# Nanobody design against a lipoprotein from Actinomycetes

The target is a lipoprotein from Actinomycetes, possibly a single domain of it: MAKILTHPAAAAALLAALAVSAPATASAAPADTSSAATSCYGGAVTVSYGDAVEFGPYTTTSRCADINLRMISGDAEFVWACVKFVRVGECNYWTKVGRSWKTIATDVKDGSKFTMPLGVDLEGASARVQIAF

The starting nanobody, numbered sequentially along its chain, is: EVQLVESGGGLVQAGGSLRLSCVASGITSTSILAAWYRQPPGNERDWVATILGSIAHYADSVKGRFTVSRDNAKNTLYLQMNSLEPEDTATYYCWDHENKIWGQGTLVTVSS

Predicted complex (target, then binder):
Amino acid sequence: MAKILTHPAAAAALLAALAVSAPATASAAPADTSSAATSCYGGAVTVSYGDAVEFGPYTTTSRCADINLRMISGDAEFVWACVKFVRVGECNYWTKVGRSWKTIATDVKDGSKFTMPLGVDLEGASARVQIAF
Amino acid sequence: EVQLVESGGGLVQAGGSLRLSCVASGITSTSILAAWYRQPPGNERDWVATILGSIAHYADSVKGRFTVSRDNAKNTLYLQMNSLEPEDTATYYCWDHENKIWGQGTLVTVSS
Repeated sequence: MAKILTHPAAAAALLAALAVSAPATASAAPADTSSAATSCYGGAVTVSYGDAVEFGPYTTTSRCADINLRMISGDAEFVWACVKFVRVGECNYWTKVGRSWKTIATDVKDGSKFTMPLGVDLEGASARVQIAF
Repeated sequence: EVQLVESGGGLVQAGGSLRLSCVASGITSTSILAAWYRQPPGNERDWVATILGSIAHYADSVKGRFTVSRDNAKNTLYLQMNSLEPEDTATYYCWDHENKIWGQGTLVTVSS
């Protein structure tokens, strides 16, 4: 049966570290203590579509200039998301998001409270996503 | 050619109800993402509700009072509006995201 050649485990780790400076970041947040420095994507939260259909509330931070989203697993090909700032109570706009990080809200002031309505492109599909704010 | 036609608008007293319809024509299947917006007189167009597949999302101002649904066999999107208030007075538009088209709008006037 499979598979596969995950021979150089060290190489996989180096690849993840090198993604810190590239748009295709896969750098996992350090799973260390709360005193560790946290980058924008390294501070992402993970949620699963189906546990709810609207996530949050969250509060934006100085770690990210924008609110960003990517799908990390599931049988959906894409997800759709909007940002609903609590102060306004309305979706900004719906953004189609795949497995690469994509900005779903720009010009976000730090400390803004928001929720994220979420949907999938395929009825009944699953999706796990990361939200960076 | 794809067209969206809203209907069901009119004059209603506060506390009343209306059901809007948006019929899509010229397509073989509806977009998975469709929405209702409204434009109050002299104001910008505001988001009201979105339906994504079978799941609906609402603006906070209408949640609990408005219900979006659709009938895919009829290519029709509905907006059931209950407990209407004068602030709900607007031209209501449907939006089909995949085809990037608006309907012509239907005017809803809620009198006190």

All structures and binding effects described here are computed predictions, not laboratory measurements.

## 1. Ser29 to Lys, Ile32 to Pro and His57 to Phe

In the binder's CDR1, Ser29 has no stable contact and Ile32 rests against target Asp121. His57, in CDR2, touches target Val53, Trp94 and Pro117 and hydrogen-bonds to the Leu118 backbone. Predicted affinity falls sharply. The binder shifts: Lys29 finds no partner, Pro32 only grazes the target, and Phe57 retains just Trp94 and Pro117. No single substitution can be blamed, and the starting sequence remains the working design.

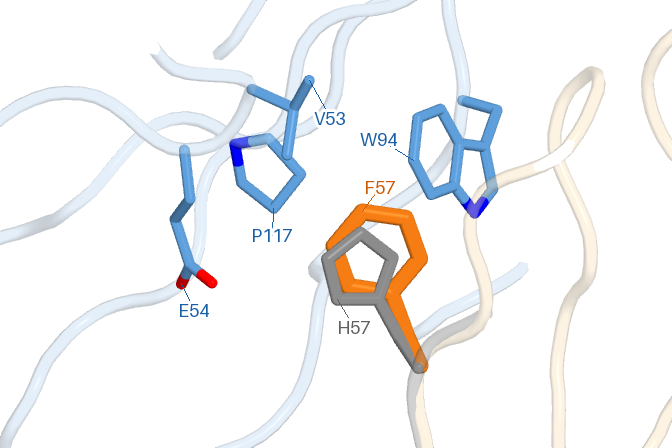
His57 to Phe near target Val53, Trp94 and Pro117, with the old binder overlaid on the new pose, the old side chain gray, the new orange and target residues blue. In every panel, a dashed line is a polar contact in that particular model; the text follows the consensus of the predictions, so the two can differ.

## 2. Leu52 to Phe and Ile55 to Glu

Within CDR2, Leu52 lies against target Trp80 and Trp94, and Ile55 against target Val53. This design is predicted to bind more weakly. Phe52 adds target Gly119 and Glu55 adds Tyr49, but binder Leu33 loses Trp94. The ring may crowd its neighbour, or a charge may suit the valine poorly.

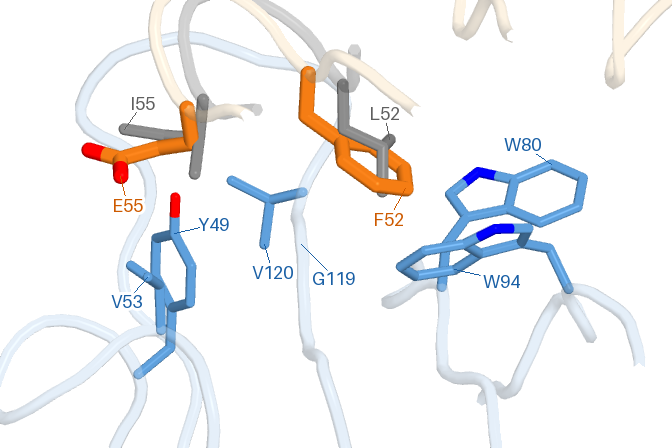
Leu52 to Phe and Ile55 to Glu, with target Tyr49, Val53, Trp80 and Trp94.

## 3. Gly53 to Arg and His57 to Phe

Binder Gly53, in CDR2, only brushes target Glu123, while His57 has its ring contacts and its bond to target Leu118. Predicted binding is improved, and this becomes the working design. Arg53 hydrogen-bonds to the target Asp121 backbone and lies along Asp121, Leu122 and Glu123. Phe57 gives up the hydrogen bond but keeps Val53, Trp94 and Pro117. Arginine plausibly suits the acidic loop and phenylalanine the nonpolar patch, although their contributions cannot be separated.

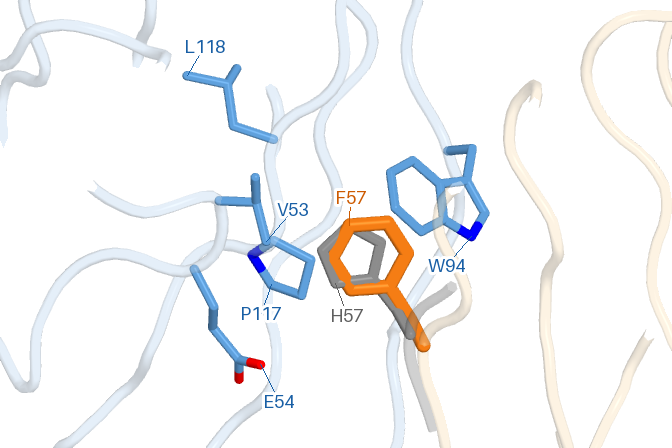
His57 to Phe beside target Val53, Trp94, Pro117 and Leu118.

## 4. Leu33 to Phe and Phe57 to Lys

Binder Leu33, in CDR1, contacts both target tryptophans, and Phe57 covers target Val53, Trp94 and Pro117. The predicted effect is strongly negative. No reliable binding arrangement emerges, so new contacts cannot be assigned. Placing a charge on a nonpolar patch is a plausible cause, though it is not tested alone.

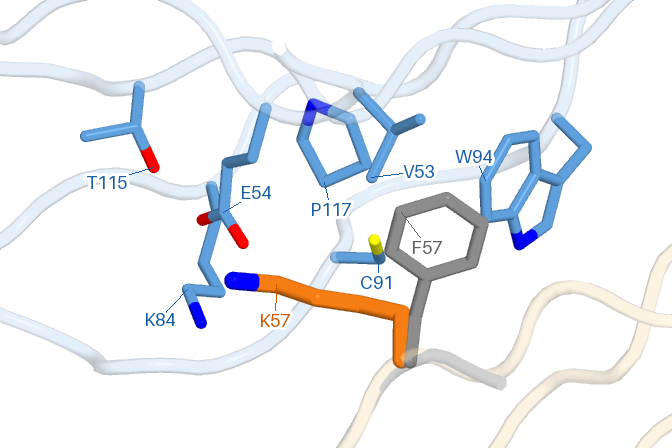
Phe57 to Lys, overlaid on the earlier design's pose, near target Val53, Trp94 and Pro117.

## 5. Ile32 to Pro

In the working design, Ile32 only skims target Trp80 and Asp121. The substitution is predicted to be roughly neutral and is not retained. Pro32 makes no lasting contact, which suggests that this side chain contributes little. The loss in design 1 therefore probably involves Lys29 or the combination of changes.

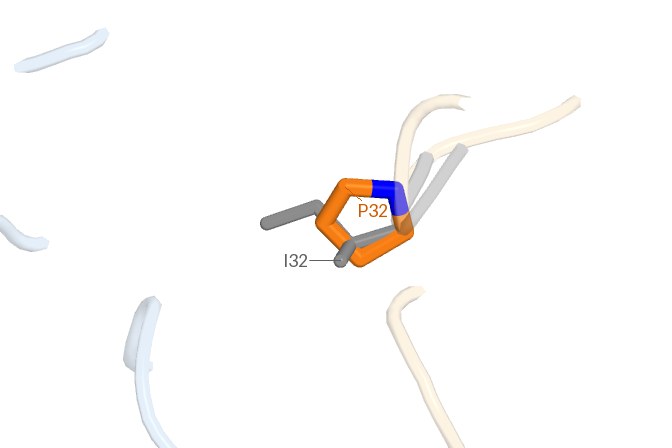
Ile32 to Pro, with the old binder overlaid on the new pose and no target residue close enough to draw.

## 6. Ile55 to Thr

Binder Ile55 sits against target Val53. With threonine, predicted affinity rises, and the substitution joins the working design. Thr55 keeps the valine contact, while binder Lys63 regains a salt bridge to target Glu54 that was lost in design 3, and Arg53 leaves target Leu122. A smaller, more polar branched residue may fit better, but the contacts explain the gain only partly.

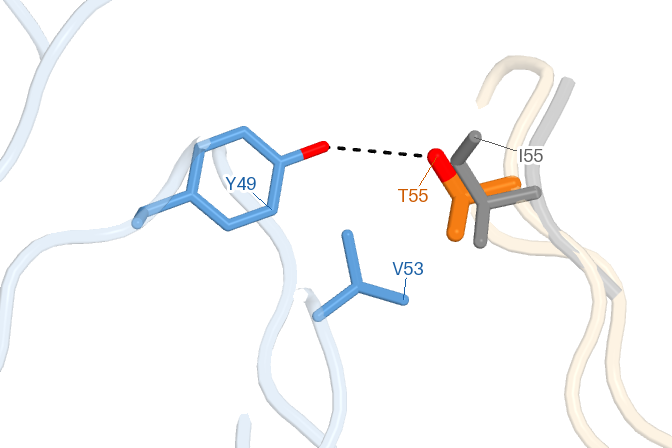
Ile55 to Thr beside target Tyr49 and Val53.

## 7. Thr50 to His

Thr50, in CDR2, both touches and hydrogen-bonds to target Trp94. The variant is predicted to bind much more weakly. His50 preserves both interactions, although binder Leu52 loses Trp94. The bulkier ring may fit poorly, but the contacts do not account for so large a drop.

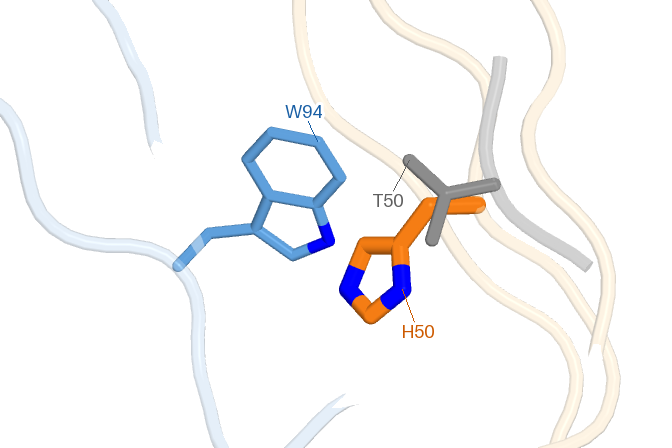
Thr50 to His beside target Trp94.

## 8. Arg53 to Phe

Binder Arg53 hydrogen-bonds to the backbone of target Asp121. Replacing it is predicted to be deleterious. Phe53 lies along target Asp121, Leu122 and Glu123 without that bond, and binder Ile32 and Leu52 each lose a tryptophan contact. Nonpolar contact seems a poor replacement for a hydrogen bond on this acidic loop.

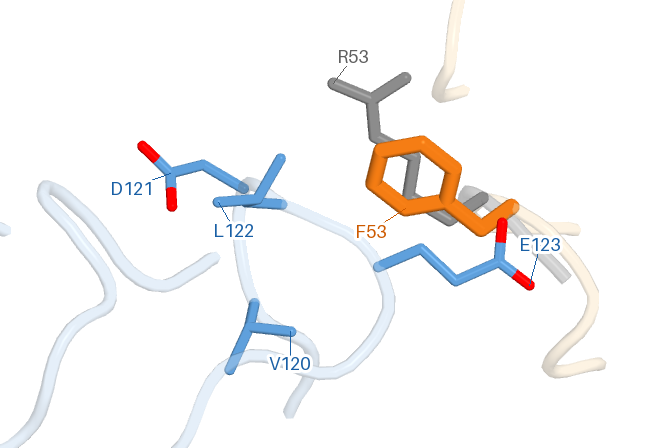
Arg53 to Phe beside target Asp121, Leu122 and Glu123.

## 9. Ala59 to Thr

Ala59, in CDR2, makes only slight contact with target Gly89 and Glu90. Predicted binding is greatly reduced. Thr59 gains a hydrogen bond to the Gly89 backbone, so the contacts offer no explanation. There may be little room beside this loop for anything larger than a methyl group.

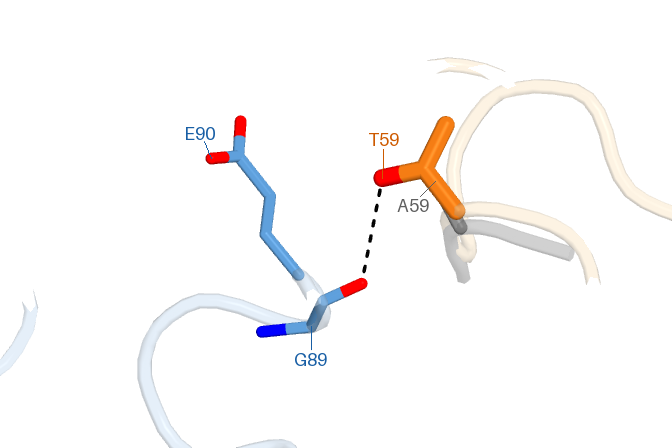
Ala59 to Thr beside target Gly89 and Glu90.

## 10. Leu33 to Ser, Tyr58 to Phe and Ala59 to Val

Binder Leu33 spans the two target tryptophans, Tyr58 in CDR2 makes a backbone hydrogen bond with target Lys84, and Ala59 lies near Gly89 and Glu90. Together the substitutions cause a large fall in predicted affinity. Ser33 hardly reaches Trp80, Phe58 loses the hydrogen bond, and Val59 presses against Glu90. Lost tryptophan coverage, the missing bond and added bulk could each contribute.

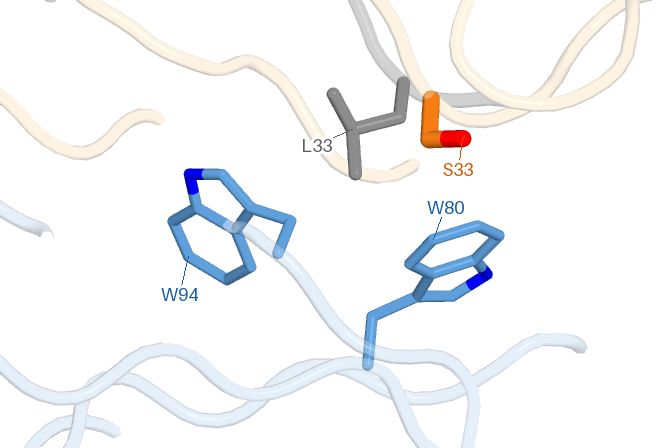
Leu33 to Ser near target Trp80 and Trp94.

## 11. Leu33 to Tyr and Phe57 to Tyr

Binder Leu33 meets target Trp80 and Trp94, and Phe57 meets target Val53, Trp94 and Pro117. The predicted effect is negative. Both tyrosines keep these partners, and Tyr57 also touches Leu118 and bonds to its backbone. Binder Ile32 and Leu52 each lose a tryptophan contact, but the cause of the decline is unclear.

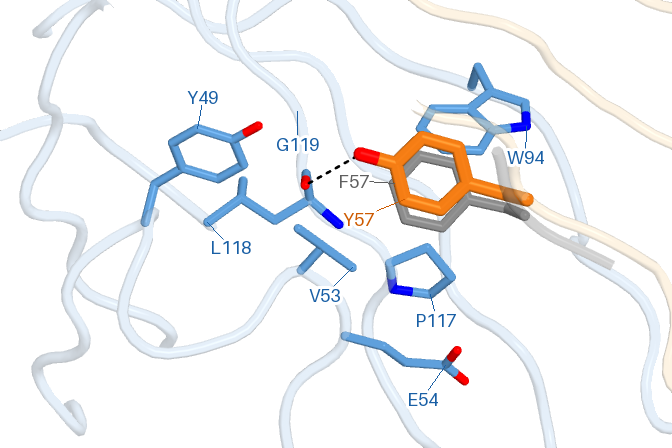
Phe57 to Tyr among target Val53, Trp94, Pro117 and Leu118.

## 12. Leu33 to Phe, Arg53 to Ser and Phe57 to Tyr

Binder Leu33 and Phe57 flank target Trp94, while Arg53 bonds to the target Asp121 backbone. Predicted binding is essentially unchanged, and the working design stands. Phe33 keeps both tryptophans, Ser53 preserves the bond, and Tyr57 again bonds to target Leu118. Barring compensation among the three, position 53 need not be charged, and Lys57 and Tyr33 become the likelier liabilities in designs 4 and 11.

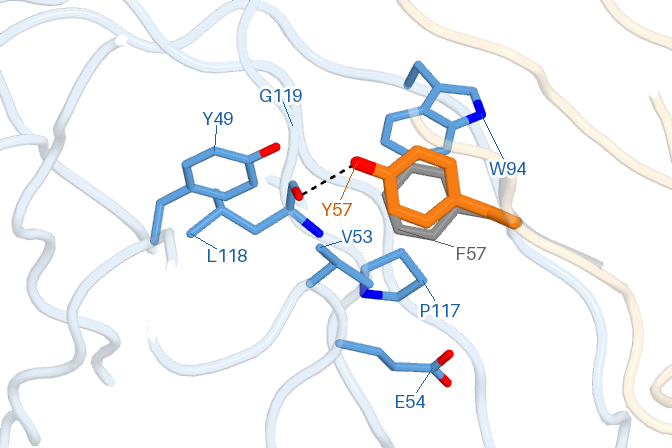
Phe57 to Tyr with target Val53, Trp94, Pro117 and Leu118.

## 13. Ala59 to His

Binder Ala59 lies just within reach of target Gly89 and Glu90. Histidine here is predicted to be strongly deleterious. It makes fuller contact with both residues, yet fares poorly, as threonine does. This strengthens the inference that the site needs a very small side chain.

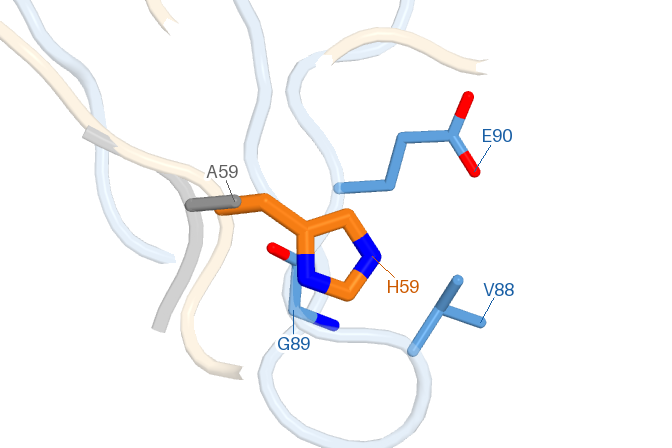
Ala59 to His beside target Val88, Gly89 and Glu90.

## 14. Ile32 to Ser and Thr55 to Trp

Binder Ile32 now touches target Trp80, and Thr55 touches target Val53. Predicted affinity drops steeply. Ser32 hydrogen-bonds to target Asp121, and Trp55 to Tyr49 while keeping Val53. Binder Arg53 trades its bond to the Asp121 backbone for a salt bridge, and Ser54 loses a bond to target Glu123. The large indole may displace CDR2, though Ser32 could share responsibility.

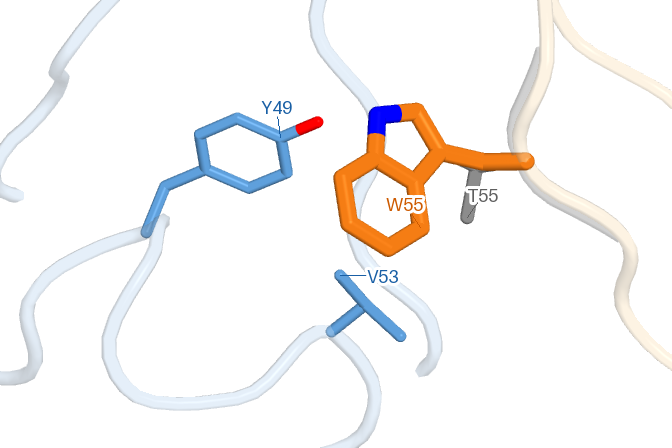
Thr55 to Trp beside target Tyr49 and Val53.

## 15. Thr50 to Pro and Arg53 to Ser

Binder Thr50 hydrogen-bonds to target Trp94, and Arg53 to the Asp121 backbone. This design is predicted to bind far more weakly. The modelled complex is too uncertain to describe. Since Ser53 is tolerated in design 12, suspicion falls on proline, which lacks the hydroxyl and may distort the backbone.

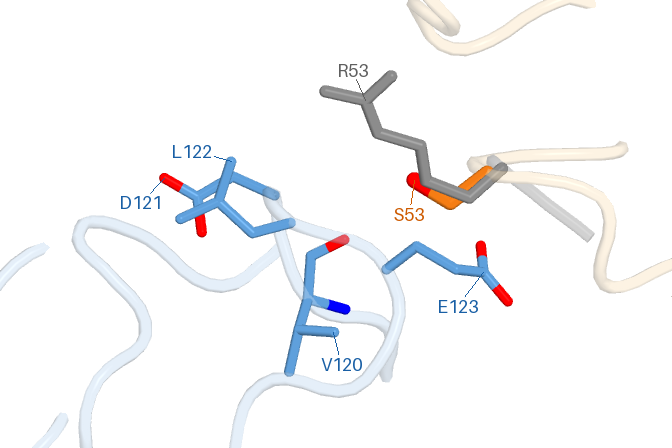
Arg53 to Ser, overlaid on the earlier design's pose, near target Asp121, Leu122 and Glu123.

## 16. Leu33 to Thr and Arg53 to Gln

Binder Leu33 bridges target Trp80 and Trp94, and Arg53 engages the Asp121 backbone. Predicted binding is reduced. Gln53 keeps that hydrogen bond and lies along the loop, whereas Thr33 reaches only Trp80. As with Ser33, a short polar side chain may leave the tryptophans poorly covered, although neither is tested alone.

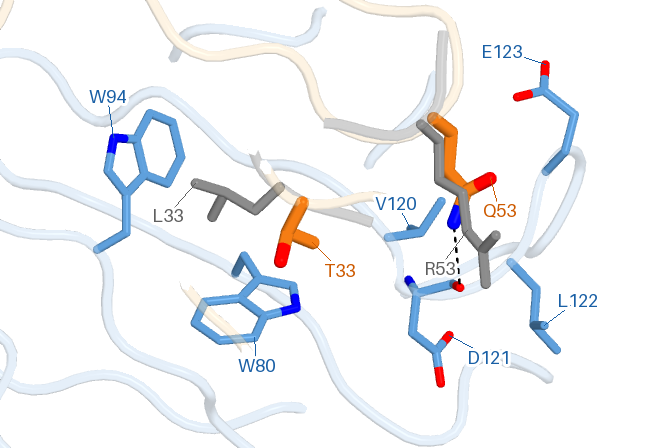
Arg53 to Gln and Leu33 to Thr, with target Trp80, Trp94, Asp121 and Glu123.

## 17. Leu52 to Ile, Ala56 to Pro and His97 to Asn

In CDR2, Leu52 contacts target Trp80, Trp94 and Gly119, and Ala56 has no stable partner. His97, in CDR3, leans on Trp80. The variant is predicted to bind more tightly and becomes the working design. Ile52 keeps the same partners, Pro56 stays clear of the target, and Asn97 largely withdraws from Trp80. Binder Phe57 gains target Leu118, and Ser54 regains a backbone bond with target Glu123. Proline and isoleucine may stiffen CDR2 in a favorable shape, but no substitution can be credited individually.

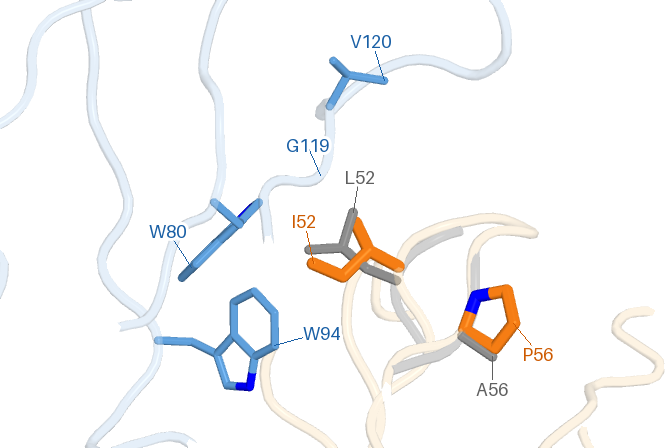
Leu52 to Ile and Ala56 to Pro, with target Trp80, Trp94, Gly119 and Val120.

## The resulting design

Design 17 is the best overall, with a confidently modelled interface and much tighter predicted binding than the starting nanobody. It carries Ile52, Arg53, Thr55, Pro56, Phe57 and Asn97.

Its sequence is: EVQLVESGGGLVQAGGSLRLSCVASGITSTSILAAWYRQPPGNERDWVATIIRSTPFYADSVKGRFTVSRDNAKNTLYLQMNSLEPEDTATYYCWDNENKIWGQGTLVTVSS

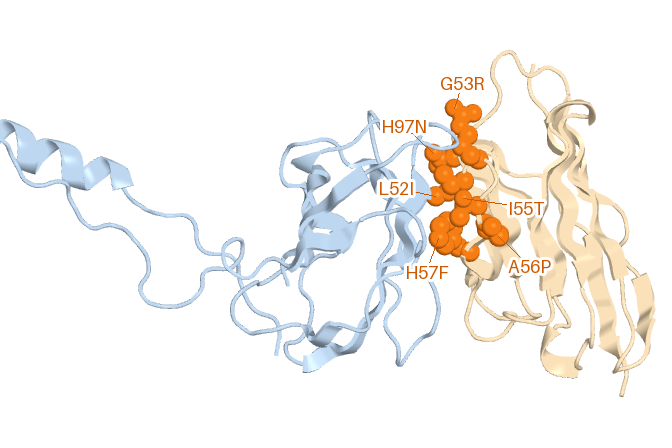
The final complex, with the target pale blue, the binder pale orange and side chains that differ from the start as orange spheres.

## What the target asks of a binder

The predictions favor a CDR2-dominated interface centred on target Trp80 and Trp94. Around these rings, they favor a sizeable hydrophobic residue at binder position 33, threonine at 50, a branched aliphatic residue at 52 and an aromatic ring at 57, which also covers target Val53 and Pro117.

The edges are more polar. Binder position 53 appears to need a side chain that hydrogen-bonds to the target Asp121 backbone, while Ser54 engages target Glu123. Compact Thr55 touches target Val53 and, in the final model, bonds to Tyr49. Binder Tyr58 and Asp60 hold target Lys84, and framework Trp47 rests against target Glu90 and Cys91.

The clearest changes to avoid are enlarging binder Ala59, replacing Thr50 and placing phenylalanine at 53. Evidence from combined substitutions also argues against lysine at 57, polar residues at 33, and glutamate or tryptophan at 55. Extra contacts alone are a poor guide, since several designs gain them while predicted affinity falls.